A nanobody against a Clostridium felsineum flavodoxin domain

The surface this nanobody covered was mostly helical, formed by two stretches of the target that lie far apart in sequence. It mixed charged and polar side chains with small or aliphatic ones. The target was a flavodoxin domain-containing protein from Clostridium felsineum, possibly just one domain of it.

Target sequence: MNNIKMEVRYYTQSGNTKKIADTIAEALDLKAFSIKTPINKKVDLLFLGASVYWGGINKNMKEFIDNMSAENIGRVAIFSTSAMKENAYTEIKKRIEKRGIKVEERDYYCKGSFKIFNKNKPDIEDLQRAANFAKSFL

Starting nanobody: QVQLQESGGGLVQPGGSLRLSCAASGSISGYNFVGWYRQAPGKQREPVAISITGVGENYAEPVKGRFTISRDNAQNKVYLQMNSLKPEDTAVYYCWLVKPLSLEESWGQGTQVTVSS

Predicted structure:
């Protein structure tokens, strides 16, 4: 907020990633938007959230990343919810770096509920970790 | 940051109810995170309930369905309604508020809740 222009974008299938995105945004006194909202202004730090539960990241998220421009985006901090840790981060990071955009080493991940898996996730501690993740960039 | 003081604790029988209040010394309307934590003897302080503006309320699993967090910005108060109390709910309960950006935490001094026959 002080001297840094930040935005939050997310893709969510079950609402888990939106919940994390909204928490990050509220910690930063921002509003989160889905990837349907384009980035039309210069952004120093973009928080980008992905939902991955089976078969990798969503096609719309891939398309959003493929249209990102280093002229408009300084760096990206990745957050994700999924049934399996790190699958979303590594793939997203590589794809963003192909656009010439720096990806922050600090990322956020939590399990998200999907059918019978990870019931009651994200929980209070996951939300607190998300707020602390956001704070670490201030 | 505001000063916080809890009240409404006490001794109650299992199955009973208590309503905790947290009075703030100033406006709480700028606090996006409000919550209640508790600390039982010999244990670490743990979250009980949290309300995040725009996100909603979240509860620790042992209290789900029995506890309800709420706030009254006009009176600068936060509440925890505790129903169907169990002996394992015995603890000191703390009010917790956090502003966006600074993320500085404001903590109350705590109120004792004892659930015993």
């Amino acid at each position: 907020m002080n001297n840094i222009k930040m935005e939050v974008r997310y893709y969510t299938q079950s609402g888990n990633t939106k919940k994390i995105a909204d928490t990050i945004a509220e910690a930063l006194d921002l509003k989160a938007f889905s990837i349907k909202t384009p980035i039309n202004k210069k952004v120093d730090l973009l928080f980008l959230g992905a939902s991955v539960y089976w078969g990798g990241i969503n096609k719309n998220m891939k398309e959003f990343i493929d249209n990102m421009s280093a002229e408009n985006i300084g760096r990206v901090a990745i957050f994700s919810t999924s049934a399996m840790k790190e699958n979303a981060y590594t793939e997203i990071k590589k794809r963003i770096e192909k656009r010439g955009i720096k990806v922050e080493e600090r990322d956020y991940y939590c399990k998200g509920s999907f059918k019978i898996f990870n019931k009651n996730k994200p929980d209070i501690e996951d939300l607190q970790r998300a707020a602390n993740f956001a704070k670490s960039f201030l | 940051q505001v000063q916080l003081q809890e009240s409404g604790g006490g001794l109650v029988q299992p199955g009973g109810s208590l309503r905790l209040s947290c009075a703030a010394s100033g406006s709480i309307s700028g606090y996006n995170f409000v919550g209640w934590y508790r600390q039982a003897p010999g244990k670490q302080r743990e979250p009980v309930a949290i309300s995040i503006t725009g996100v909603g309320e979240n509860y620790a699993e042992p209290v789900k369905g029995r506890f309800t967090i709420s706030r009254d910005n006009a009176q600068n108060k936060v509440y925890l309604q505790m129903n169907s109390l169990k002996p394992e709910d015995t603890a000191v309960y703390y009010c917790w508020l956090v502003k966006p950006l600074s993320l500085e935490e404001s903590w109350g001094q705590g109120t004792q809740v004892t659930v015993s026959s």

All structures and outcomes here were computed, so every statement about binding is a prediction drawn from a modeled interface, not a measurement. Numbering runs sequentially along each chain, without an antibody scheme. Each round mutated the parent, meaning the best nanobody so far, and was judged against it.

The first round tested Phe33→Pro in CDR1, where the phenylalanine lay against target Thr23, Ala27 and Ala131. The variant ranked much lower and could not be placed on the target with confidence. Alanines leave room for a broad ring, and proline probably left that space unfilled while also constraining the backbone.

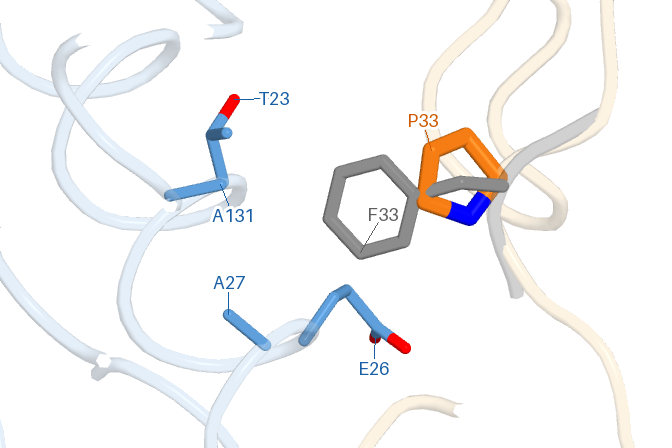
Phe33→Pro, with the old side chain gray, the new one orange, and target Thr23, Glu26, Ala27 and Ala131 blue. Here and below, any dashes link polar atoms that lie close in one sampled model; the description keeps to bonds found in a majority of the models.

Round two combined Phe33→Tyr with Ile52→Arg in CDR2, whose isoleucine rested on target Glu26 and Leu127. Predicted binding was greatly reduced, and no reliable pose emerged. Either an added hydroxyl or a long charged chain could have disturbed the nonpolar packing, but the pair did not show which.

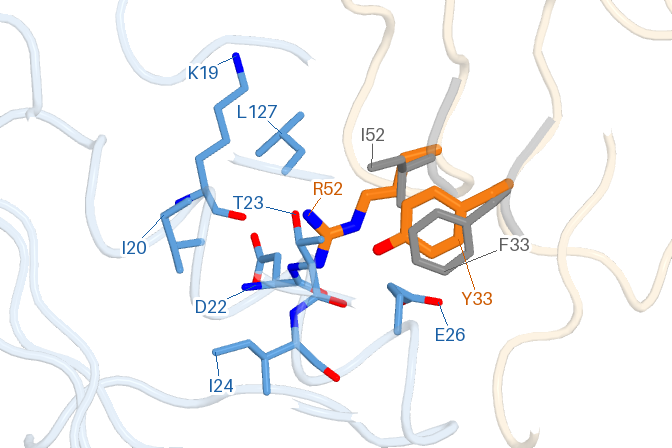
Phe33→Tyr and Ile52→Arg, with target residues including Thr23, Glu26 and Leu127.

Round three paired Ile50→Asn in CDR2 with Leu103→Tyr in CDR3. Ile50 had touched target Ile124, and Leu103 had touched target Ala27 and Lys135. This was a far poorer predicted binder, with an uncertain placement. One site became more polar and the other bulkier, and their effects could not be separated here.

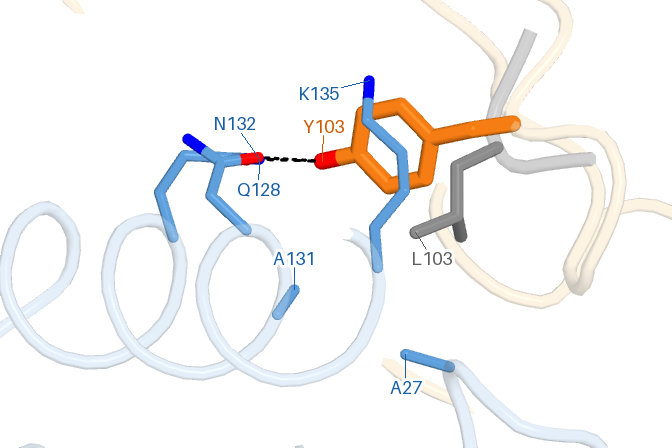
Leu103→Tyr, with target residues including Ala27, Ala131 and Lys135.

In round four, Asn58→Glu replaced a CDR2 residue that hydrogen-bonded to target Lys19 and packed against Leu127. It ranked far lower, and the model found no convincing pose. A glutamate near a lysine looks attractive on paper, but burying its charge beside a leucine may have cost more than any pairing could repay.

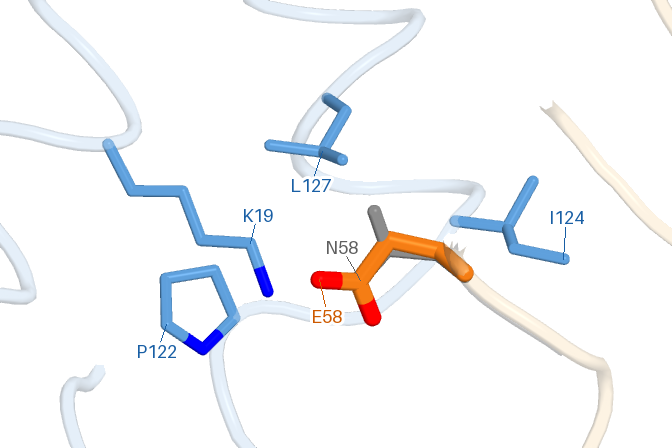
Asn58→Glu, with target Lys19, Pro122, Ile124 and Leu127.

Round five introduced Gly54→Asn in CDR2, where the glycine only grazed target Asp22. Predicted binding was greatly improved, and the variant became the parent. Asn54 hydrogen-bonded to target Glu26 and lay against it, and the nanobody's Thr53 now touched Glu26 too. The amide can donate a hydrogen bond to a carboxylate, which likely turned a nearly idle position into an anchor.

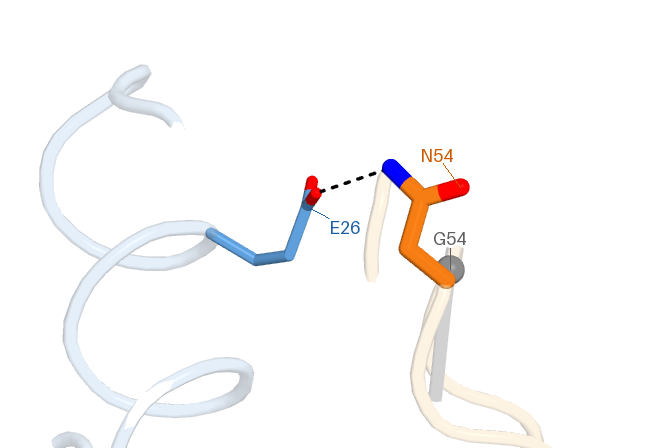
Gly54→Asn, with target Glu26.

Round six made Val55→Phe in CDR2 together with Leu103→Ile. Val55 had sat against target Lys19 and Asp22, and Leu103 against target Ala27 and Lys135. The result was a much poorer predicted binder. Phe55 lay on target Asp22 and Glu26, while Ile103 scarcely reached Lys135. The nanobody's Trp96 picked up target Gln128, but Asn54 lost its hydrogen bond, Thr53 left Glu26 and Ile52 left Leu127. The ring may have crowded CDR2 out of position, although Ile103 could share the blame.

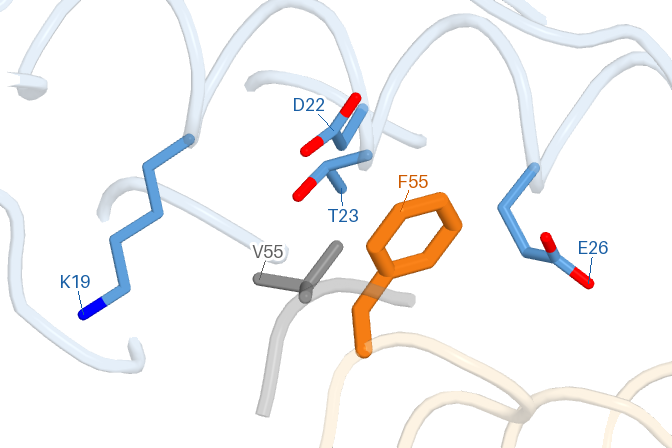
Val55→Phe, with target Lys19, Asp22, Thr23 and Glu26.

Round seven tried Asn58→His at the residue contacting target Lys19 and Leu127. Predicted binding was essentially unchanged, and the parent stayed. His58 packed against both without the hydrogen bond, so that bond seemed dispensable. Set beside the glutamate result, this suggested that a largely neutral polar group suited the site.

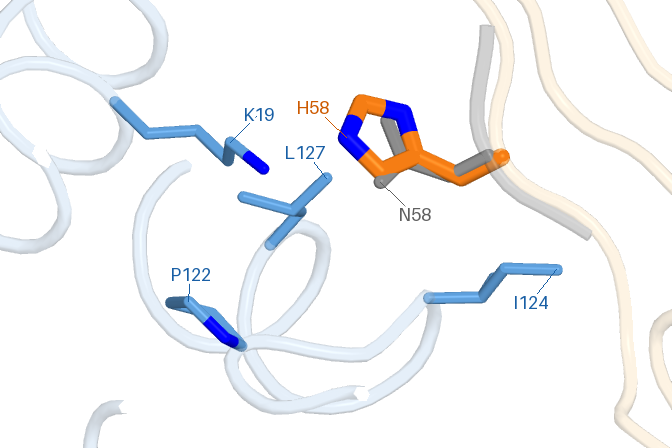
Asn58→His, with target Lys19, Pro122, Ile124 and Leu127.

In round eight, Phe33→Ser replaced the ring that covered target Thr23, Ala27 and Ala131. The design ranked far below the parent and had no dependable pose. Serine lacks proline's backbone constraint, so the loss of a large nonpolar surface was the simplest explanation for both results.

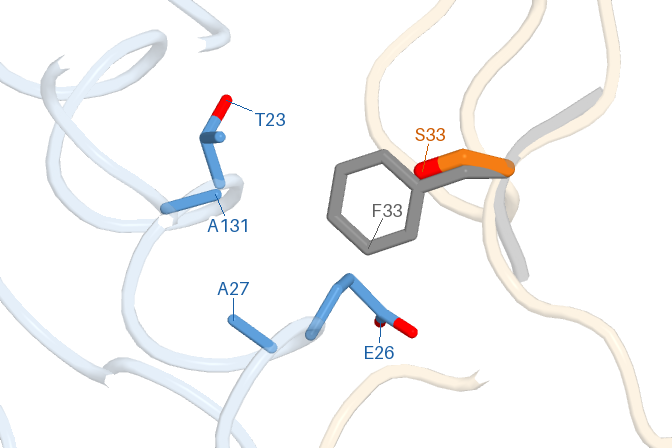
Phe33→Ser, with target Thr23, Glu26, Ala27 and Ala131.

Round nine joined Thr53→Ser in CDR2 to Val98→Asn in CDR3. Thr53 had leaned on target Glu26, whereas Val98 had no persistent contact. This was a better predicted binder, and both mutations were carried forward. Ser53 still touched Glu26 and Asn98 still made no lasting contact, but their surroundings changed. Target Asp29 gained a hydrogen bond from the nanobody's Asn32 and a salt bridge from its Lys99, and Pro100 moved from Asp29 to Ala27. Asn54 gave up its packing on Glu26 while keeping the hydrogen bond, and framework Lys64 lost its bond to target Asn120. A slight resettling of the loops around Asp29 may explain the gain, though neither mutation could be credited alone.

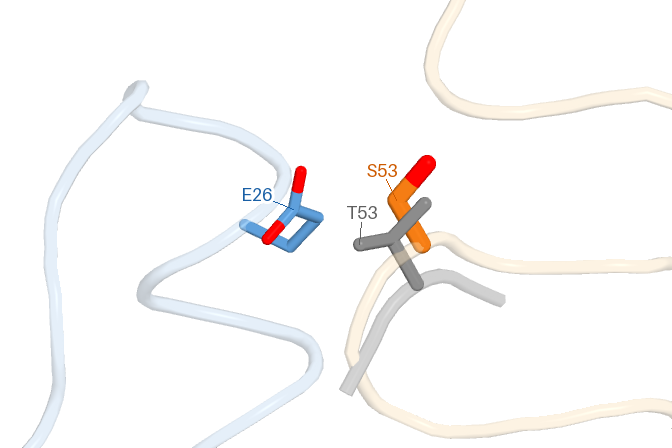
Thr53→Ser, with target Glu26.

Round ten tested Ser53→Asp, where the serine rested against target Glu26. The ranking held about level, and the serine was kept. Asp53 preserved the packing but set a negative charge near the glutamate. The contacts did not explain why this was tolerated.

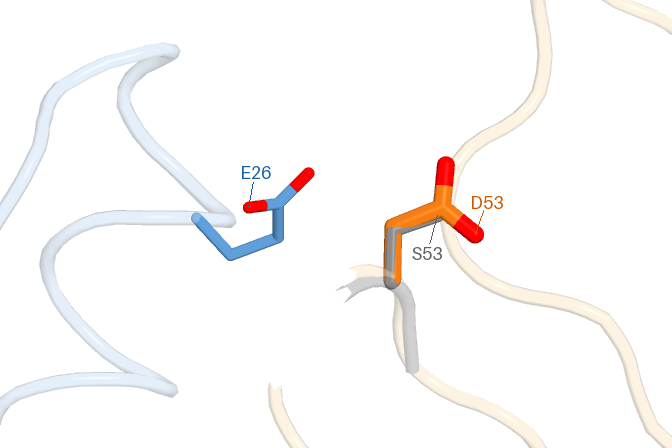
Ser53→Asp, with target Glu26.

Round eleven made Leu101→Asp in CDR3. The leucine formed a backbone-to-backbone hydrogen bond with target Ala27 and nestled against Leu28, Asp29 and Leu138. Predicted binding was sharply reduced, with no trustworthy pose. Aspartate probably failed to replace the packing among the leucines and may also have been repelled by Asp29.

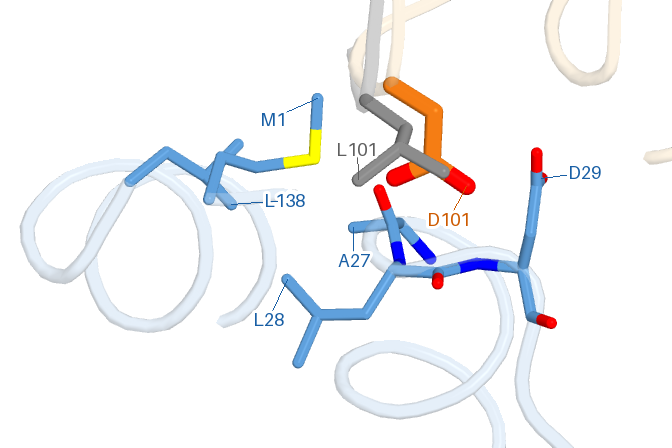
Leu101→Asp, with target residues including Ala27, Leu28, Asp29 and Leu138.

Round twelve combined Leu101→Ile, at that same contact, with Asn32→Tyr in CDR1. Asn32 had hydrogen-bonded to both the backbone and side chain of target Glu26, and to Asp29. The variant ranked much lower and could not be positioned reliably. Tyrosine would struggle to reproduce the compact amide's bonds, and isoleucine branches closer to the backbone than leucine, so either could have been responsible.

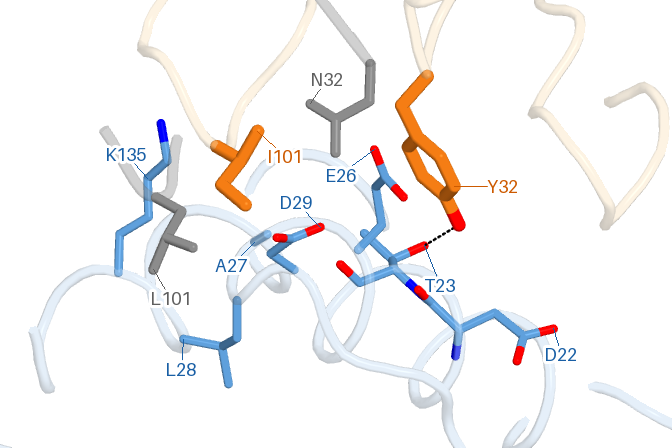
Leu101→Ile and Asn32→Tyr, with target residues including Glu26, Ala27, Leu28 and Asp29.

Round thirteen paired Phe33→Ile with Leu103→Phe. In this parent, Phe33 covered target Thr23, Glu26, Ala27 and Ala131, and Leu103 touched target Lys135. A far poorer predicted binder resulted. Ile33 only brushed Ala131, and Phe103 lay on target Leu138 instead. The nanobody's Asn32 lost its bond to Asp29, and both it and Ser53 stopped packing on Glu26. Hydrophobicity alone seemed unable to stand in for the ring's reach at position 33, although Phe103 may have contributed.

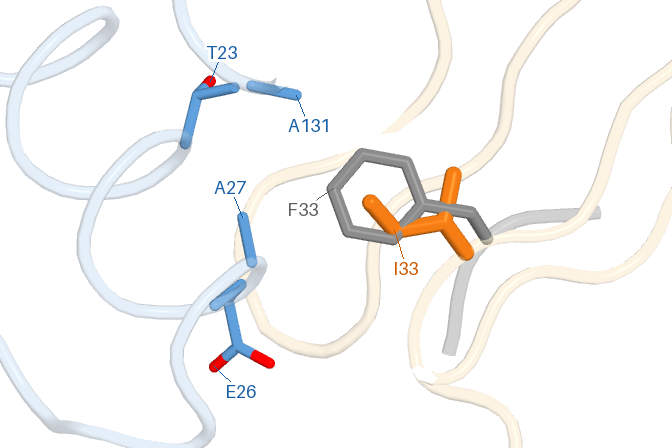
Phe33→Ile, with target Thr23, Glu26, Ala27 and Ala131.

Round fourteen tried Ile50→Asn alone, at a residue now touching target Ile124 and Gln128. Predicted binding stayed about the same, and the parent was retained. Asn50 kept only the Ile124 contact. This tolerance pointed toward Tyr103 as the trouble in round three, though the parent had changed since then.

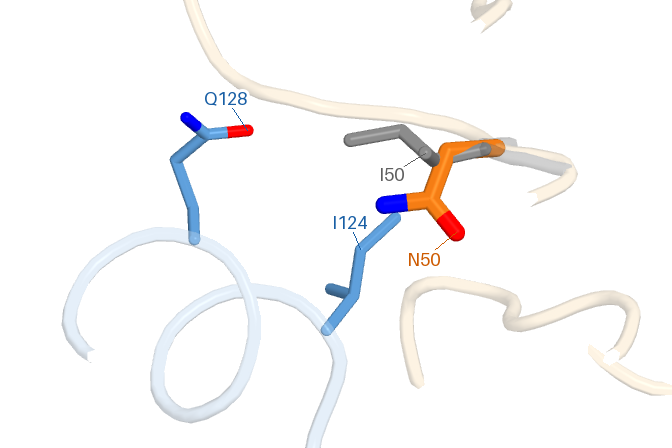
Ile50→Asn, with target Ile124 and Gln128.

Round fifteen made Asn54→Leu and Tyr59→Lys, both in CDR2. Asn54 had hydrogen-bonded to target Glu26, and Tyr59 had just skimmed target Ile124. The pair ranked lower. Leu54 packed on Glu26 and bonded to it through the backbone, while Lys59 remained marginal. The nanobody's Asn32 and Ser53 lost their packing on Glu26, and Asn58 lost its packing on Ile124. Removing the amide was a plausible cause, but it was not isolated.

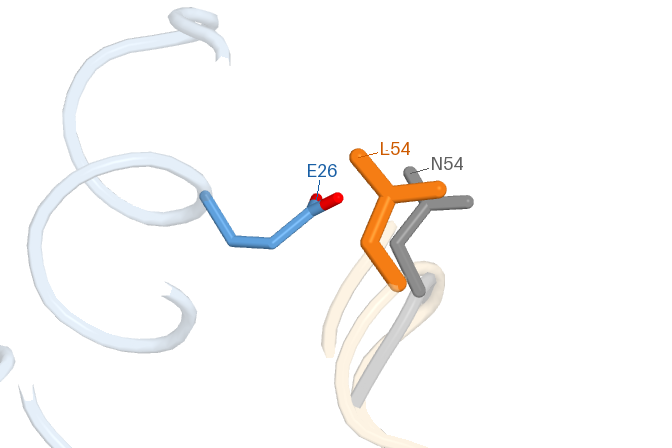
Asn54→Leu, with target Glu26.

In round sixteen, Ile52→Asn accompanied Ser53→Arg. Both original residues lay against target Glu26, and Ile52 also reached Leu127. Predicted binding was heavily reduced, leaving no credible pose. Position 52 may have needed its nonpolar side chain, or arginine may have been too long for a site that had accepted only short residues.

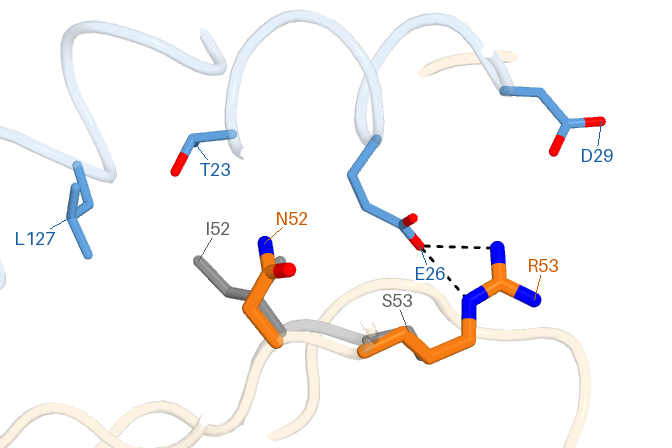
Ile52→Asn and Ser53→Arg, with target Thr23, Glu26, Asp29 and Leu127.

Round seventeen tested Lys99→Arg and Glu104→Ser in CDR3. Lys99 formed a salt bridge with target Asp29, while Glu104 had no regular partner. The variant ranked about even with the parent and was not adopted. Arg99 kept the salt bridge and Ser104 made no steady contact, suggesting that either positive side chain could serve.

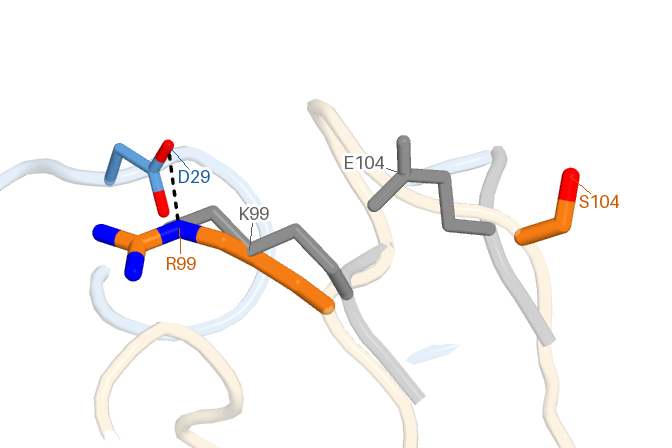
Lys99→Arg and Glu104→Ser, with target Asp29.

Round eighteen combined Pro100→Asp with Leu101→Val in CDR3. Pro100 had rested on target Ala27, and Leu101 had bonded to that residue's backbone while touching Leu28, Asp29 and Leu138. This was a much poorer predicted binder, without a well-defined pose. Aspartate brought negative charge toward an acidic patch and valine shortened a nonpolar contact, and either might have unseated the loop.

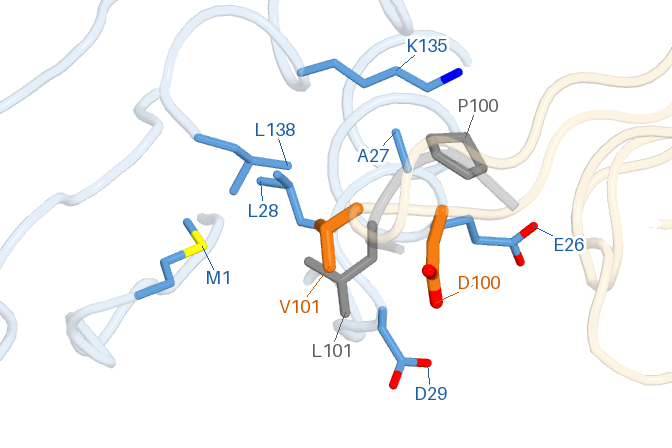
Pro100→Asp and Leu101→Val, with target residues including Glu26, Ala27, Leu28, Asp29 and Leu138.

The best design overall came from round nine and carried Thr53→Ser, Gly54→Asn and Val98→Asn. It ranked far higher than the starting nanobody, and its interface was predicted with confidence.

Final nanobody: QVQLQESGGGLVQPGGSLRLSCAASGSISGYNFVGWYRQAPGKQREPVAISISNVGENYAEPVKGRFTISRDNAQNKVYLQMNSLKPEDTAVYYCWLNKPLSLEESWGQGTQVTVSS

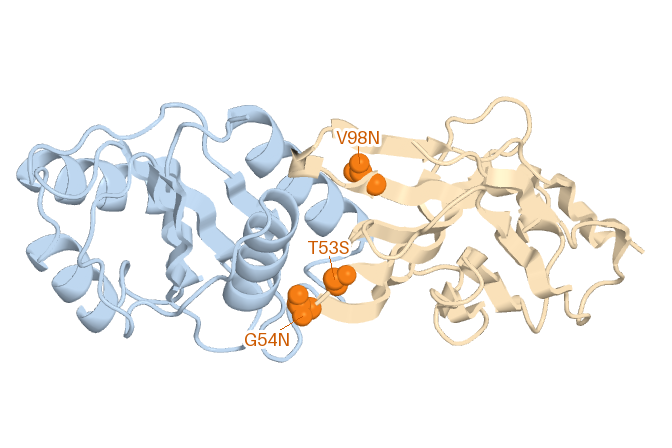
The whole final complex, with the target pale blue, the nanobody pale orange, and side chains that differ from the start as orange spheres.

Taken together, the predictions favored a binder that combined nonpolar packing with well-placed partners for the target's acidic residues. They favored phenylalanine at nanobody position 33, over target Thr23, Ala27 and Ala131, and leucine at 101, against target Leu28 and Leu138. Target Glu26 and Asp29 were well served by asparagines at 32 and 54 and by lysine or arginine at 99, with the clearest evidence for Asn54. Position 58 accepted asparagine or histidine, position 53 took short side chains, and position 50 tolerated a polar one. Ile52, Val55, Pro100 and Leu103 looked worth keeping, although they were changed only in pairs. The predictions argued against shrinking the side chain at 33, against negative charge at 58 or 101 and, less certainly, against aromatic bulk at 55 or 103.